The target was the sarcosine oxidase gamma subunit from Alphaproteobacteria.

Target sequence: MSERVSALRNRETGGSVQVRDAGLRGMITLRGDLSNGKLASVVKSVTGLKLPACNGVVQDGDTGIAWMSPDELLVMVAYDDVPEALDKIAKALSGQHHLAVNVSDARSVMLLQGSFVREVVAKLAPVDLHPDVWQPGQIIRSRLGQVAAAFWLVDEATVQVICFRSVADYAFDLLAASAKAGPVGHFARGT

Starting minibinder: ELYYLLVPGFTEEDFEEIEKLMKEPDADEKIIKYLKKFYEEQGYELSERSLIFKYKVLKRYFFQ

All structures and effects described here were computed, and no binding was measured.

## Round 1: V57I + R60N

Relative to the starting design, V57I + R60N was predicted to weaken the association with the target. Both positions lay in the binder's third helix. I57 kept valine's contact with target K123 and also reached V184. N60 still touched V184 but lost arginine's hydrogen bond to the target backbone at P183, perhaps because it was too short. The binder's L6 and Y61 also lost contacts nearby.

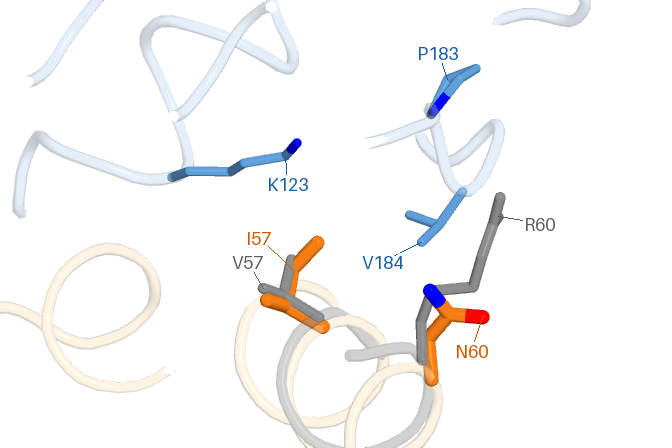
V57I + R60N near target K123, P183 and V184, with old side chains gray, new ones orange and target residues blue. Here and below, any dashes link polar atoms that lie close in one sampled model; the text goes by what most predictions agree on, which may be fewer bonds.

## Round 2: L5M + R60Q

The L5M + R60Q variant showed essentially unchanged binding in the prediction. In the binder's N-terminal loop, M5 stayed against target L174 but let go of A177. Q60 preserved both the P183 backbone hydrogen bond and the V184 contact. This suggested that reach and a hydrogen bond donor mattered more than charge at position 60. The starting design remained the incumbent.

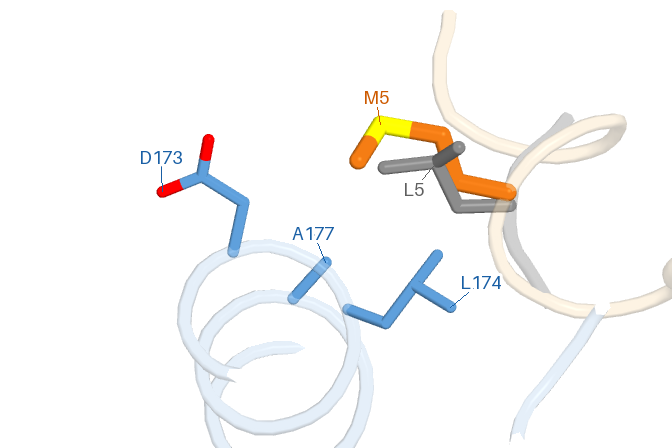
L5M beside target D173, L174 and A177.

## Round 3: K54N + Y61W

For K54N + Y61W, the computed call was that binding was down. From helix 3, K54 had hydrogen-bonded to the target backbone at A122, K123 and A125, and Y61 to that at A181 and G182. Neither replacement made a lasting contact. Asparagine probably fell short and tryptophan lacked tyrosine's hydroxyl, but their separate costs could not be told apart.

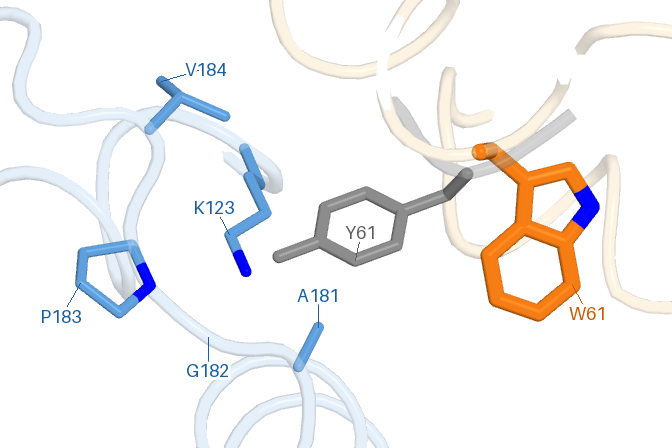
Y61W with target K123 and A181 through V184.

## Round 4: L5P + S47N

Under L5P + S47N, predicted affinity for the target went up. P5 touched target L174 but no longer A177, while N47, in the loop before helix 3, hydrogen-bonded to target D128 as serine had. These contacts offered little explanation, although proline may have helped by stiffening the N-terminal loop. Both mutations were carried forward in the new incumbent.

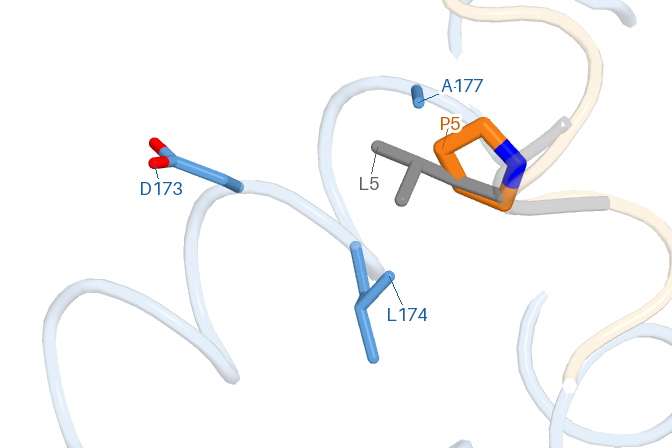
L5P next to target D173, L174 and A177.

## Round 5: L6Y + Y44S

Modelled binding strength for L6Y + Y44S seemed level with the incumbent's. Loop residue Y6 retained leucine's contact with target A181 but not with S178. In the loop after helix 2, S44 still touched target P126, while tyrosine's packing and hydrogen bond with R143 disappeared. Those contacts may have been dispensable, or their loss offset. Neither mutation was kept.

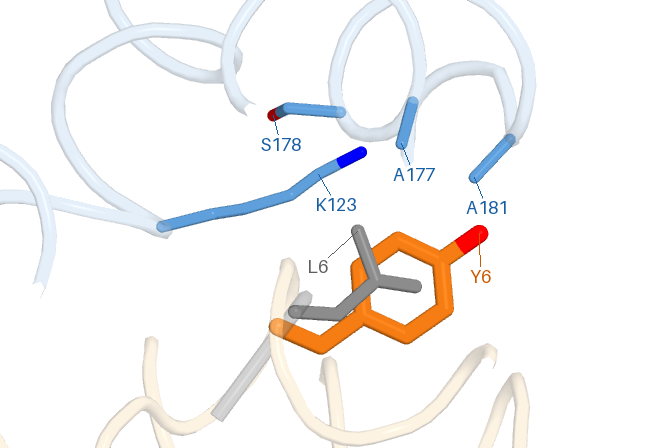
L6Y among target K123, A177, S178 and A181.

## Round 6: Y4D + K54R

With Y4D + K54R, the predicted complex was likely tighter than with the incumbent. Y4 had made no stable contact, whereas D4 formed a salt bridge with target K123. R54 retained the backbone hydrogen bonds to target A122 and A125, though not to K123. The binder's P5 and P8 also settled against target L124 and K123, respectively, while its L6 lost contact. The new charge pair was a plausible contributor, but the mutations were not tested separately. This variant became the incumbent.

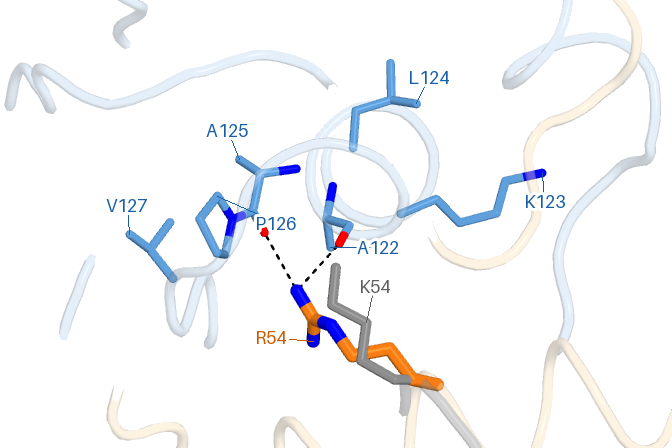
K54R alongside target A122 through V127.

## Round 7: N47S + K56E

Compared with the incumbent, N47S + K56E weakened the modelled association. S47 still hydrogen-bonded to target D128 but lacked asparagine's additional packing there. In helix 3, K56 had lain against target V184 and hydrogen-bonded to H186, whereas E56 only grazed V184. Lysine's long chain and terminal donor may have suited this patch better than a shorter acid.

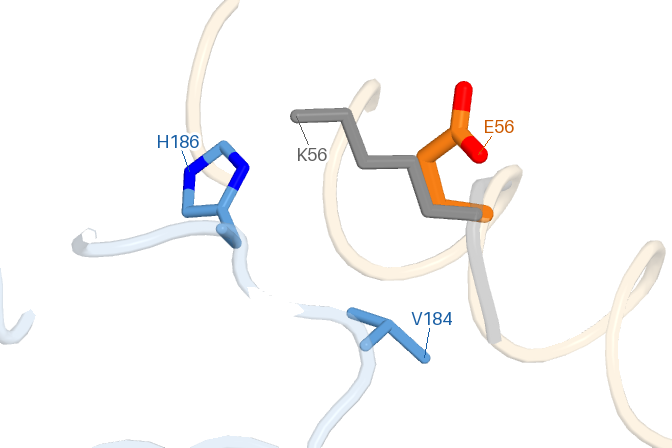
K56E by target V184 and H186.

## Round 8: Y3P + S50R

The Y3P + S50R variant showed greatly reduced predicted binding. Loop residue Y3 had only brushed target A177, while S50, in helix 3, had hydrogen-bonded to target D128. The variant could not be placed reliably on the target, so its contacts were unknown. Arginine may have fitted poorly despite the neighboring acid, or proline may have distorted the loop.

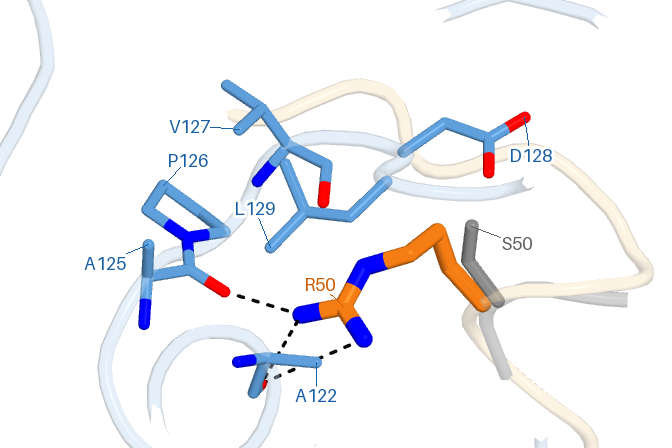
S50R near target A122 and A125 through L129.

## Round 9: D4M + L46W

For D4M + L46W, the prediction put binding sharply down. Uncharged M4 gave up the salt bridge to target K123, and the binder's P8 lost contact with that lysine too. Loop residue W46 reached target V127 in addition to P126, but the binder's Y39 came away from P126. The large ring may have crowded the side chains gathered around that proline.

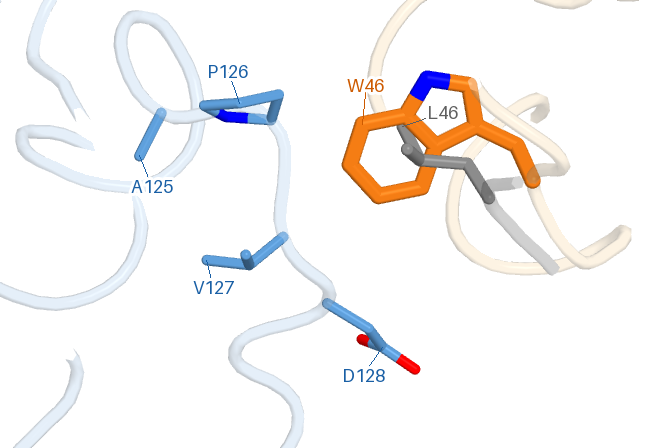
L46W against target A125 through D128.

## Round 10: D4Y + N47S

Under D4Y + N47S, which restored two starting residues, expected affinity went down. Y4 found no lasting partner in place of the salt bridge to target K123, and binder P8 again left that lysine. S47 kept the hydrogen bond to target D128 without the packing. Evidently, at least one of D4 and N47 contributed to the incumbent's predicted binding.

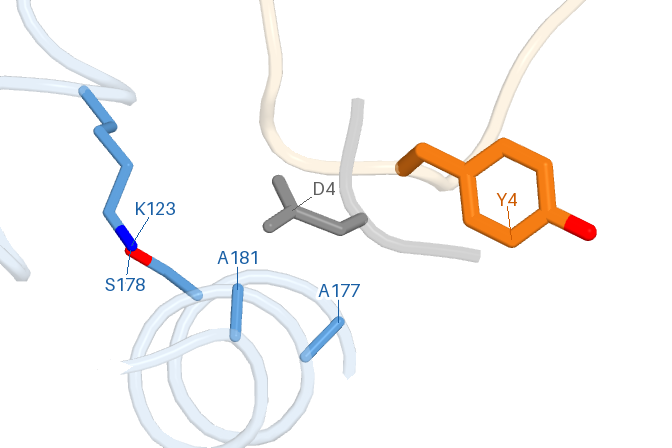
D4Y with target K123, A177, S178 and A181.

## Round 11: F53Q + K56I

Computed binding strength for F53Q + K56I seemed far lower than the incumbent's. From the middle of helix 3, F53 had nestled among target E119, A122, K123, V184 and H186, with K56 also engaging V184 and H186. No trustworthy binding arrangement emerged for the variant. Glutamine probably could not replace the ring's broad nonpolar surface, and isoleucine's side chain could not hydrogen-bond to H186.

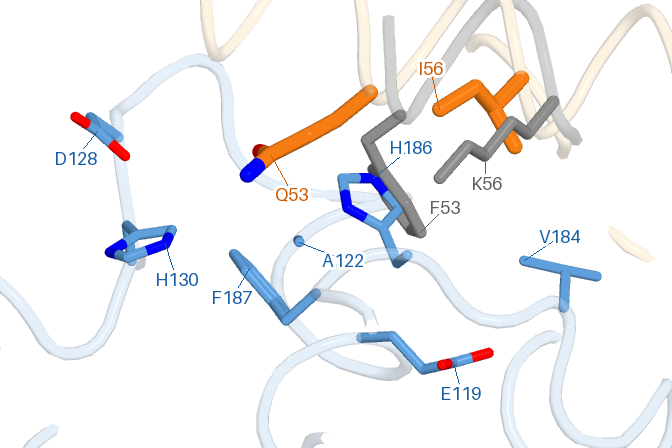
F53Q + K56I around target E119, A122, D128, H130, V184, H186 and F187.

## Round 12: D4S + F53I

The modelled complex bearing D4S + F53I was likely much looser than the incumbent's. S4 lost the salt bridge to target K123. I53 preserved most of phenylalanine's contacts but missed target V184, and the binder's K56 lost its hydrogen bond to H186. Hydrophobicity alone may not have sufficed at position 53, although the missing charge pair could also have contributed.

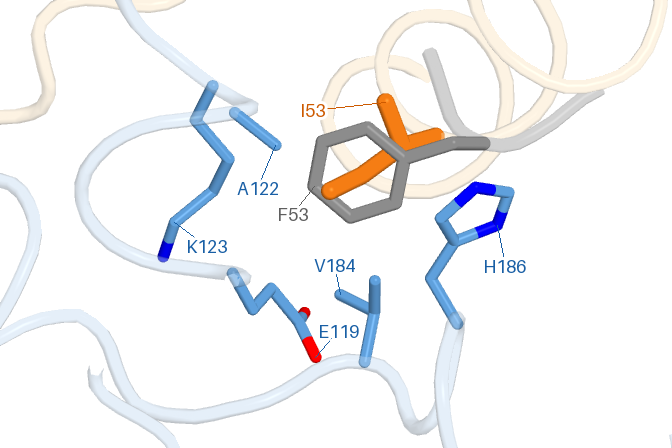
F53I amid target E119, A122, K123, V184 and H186.

## Round 13: L46Y + S50K

Relative to the incumbent, L46Y + S50K was predicted to weaken the association greatly. Y46 lost leucine's contact with target P126, and the binder's Y39 and Y44 came off it as well. K50 hydrogen-bonded to the P126 backbone instead of to D128, forming no salt bridge. Despite added contacts with target K123, the packing around P126 had come apart, again hinting that a ring fitted poorly at position 46.

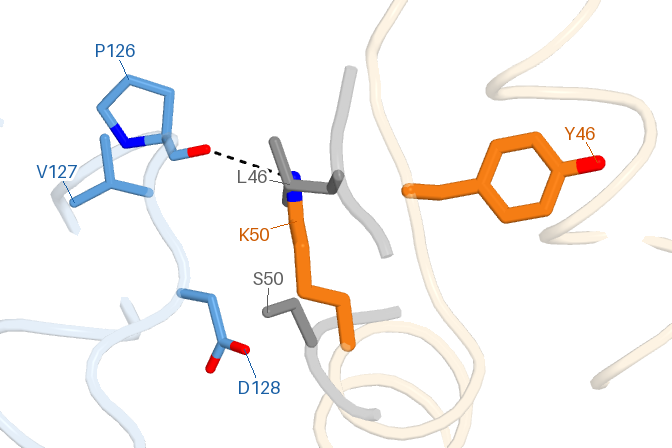
L46Y + S50K beside target P126, V127 and D128.

## Round 14: S50F + R54K

The S50F + R54K variant showed about the same computed binding as the incumbent. F50 exchanged serine's hydrogen bond to target D128 for packing across P126, V127 and D128. K54 bonded to the target backbone at K123 rather than at A122 and A125. Position 50 could apparently accept a large side chain, so bulk alone was an unlikely explanation for rounds 8 and 13. The incumbent stayed.

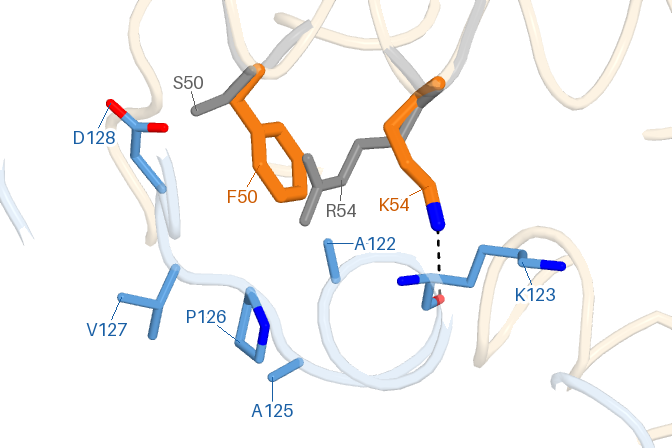
S50F + R54K along target A122, K123 and A125 through D128.

## Round 15: S50G + F53I

For S50G + F53I, predicted binding was steeply down. Glycine removed the hydroxyl that had bonded to target D128 and may have destabilized helix 3, while isoleucine again removed the ring lying between target A122 and V184. The variant's position on the target was too uncertain for its contacts to be read.

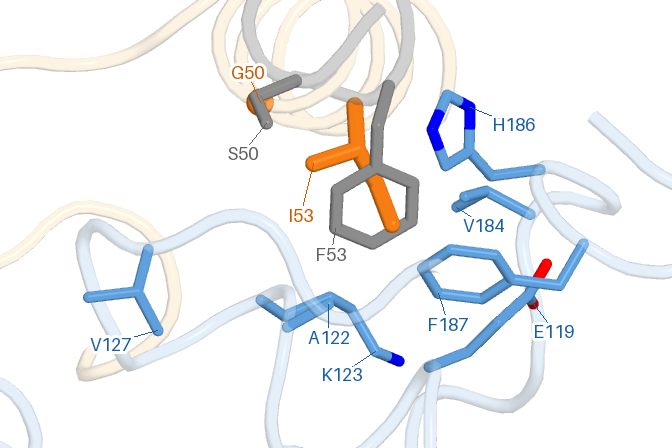
S50G + F53I near target E119, A122, K123, V127, V184, H186 and F187.

## The final design and what the target favors

The best design was the incumbent from round 6, carrying Y4D + L5P + S47N + K54R. It was predicted to bind far better than the start, with a confidently modelled interface.

Final sequence: ELYDPLVPGFTEEDFEEIEKLMKEPDADEKIIKYLKKFYEEQGYELNERSLIFRYKVLKRYFFQ

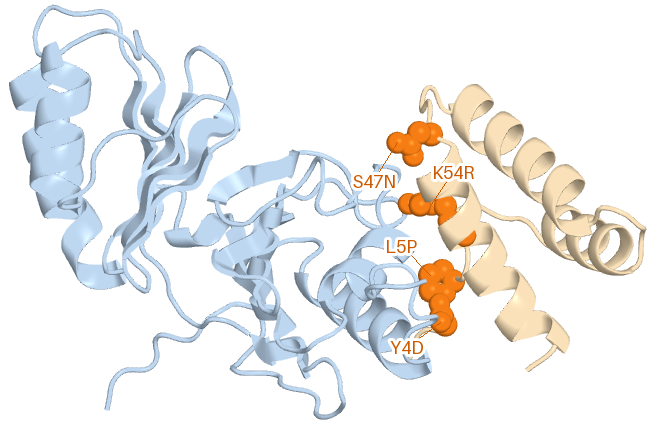
The final complex, with the target pale blue, the binder pale orange and side chains that differ from the start as orange spheres.

The predictions favored an interface built around binder helix 3, with phenylalanine at 53 against target A122, K123, V184 and H186. Around it they favored long hydrogen bond donors: arginine or lysine at 54 for the backbone around A122 to A125, lysine at 56 for H186, and arginine or glutamine at 60 for the P183 backbone. Binder R49, never mutated, formed salt bridges with target D128 and D132, while N47 and S50 also hydrogen-bonded to D128. Phenylalanine was a tolerable alternative at 50.

In the binder's loops, the predictions favored aspartate at 4 opposite target K123, proline at 5, and leucine at 46, which joined binder Y39 and Y44 around target P126. Positions 6 and 44 appeared more forgiving.

The changes to avoid, by these predictions, were removing the acid at 4 or the ring at 53, placing an aromatic at 46, using a basic residue or glycine at 50, and shortening the donors at 54, 56 and 60. Every mutation was tested with a partner, so each of these preferences remained an inference.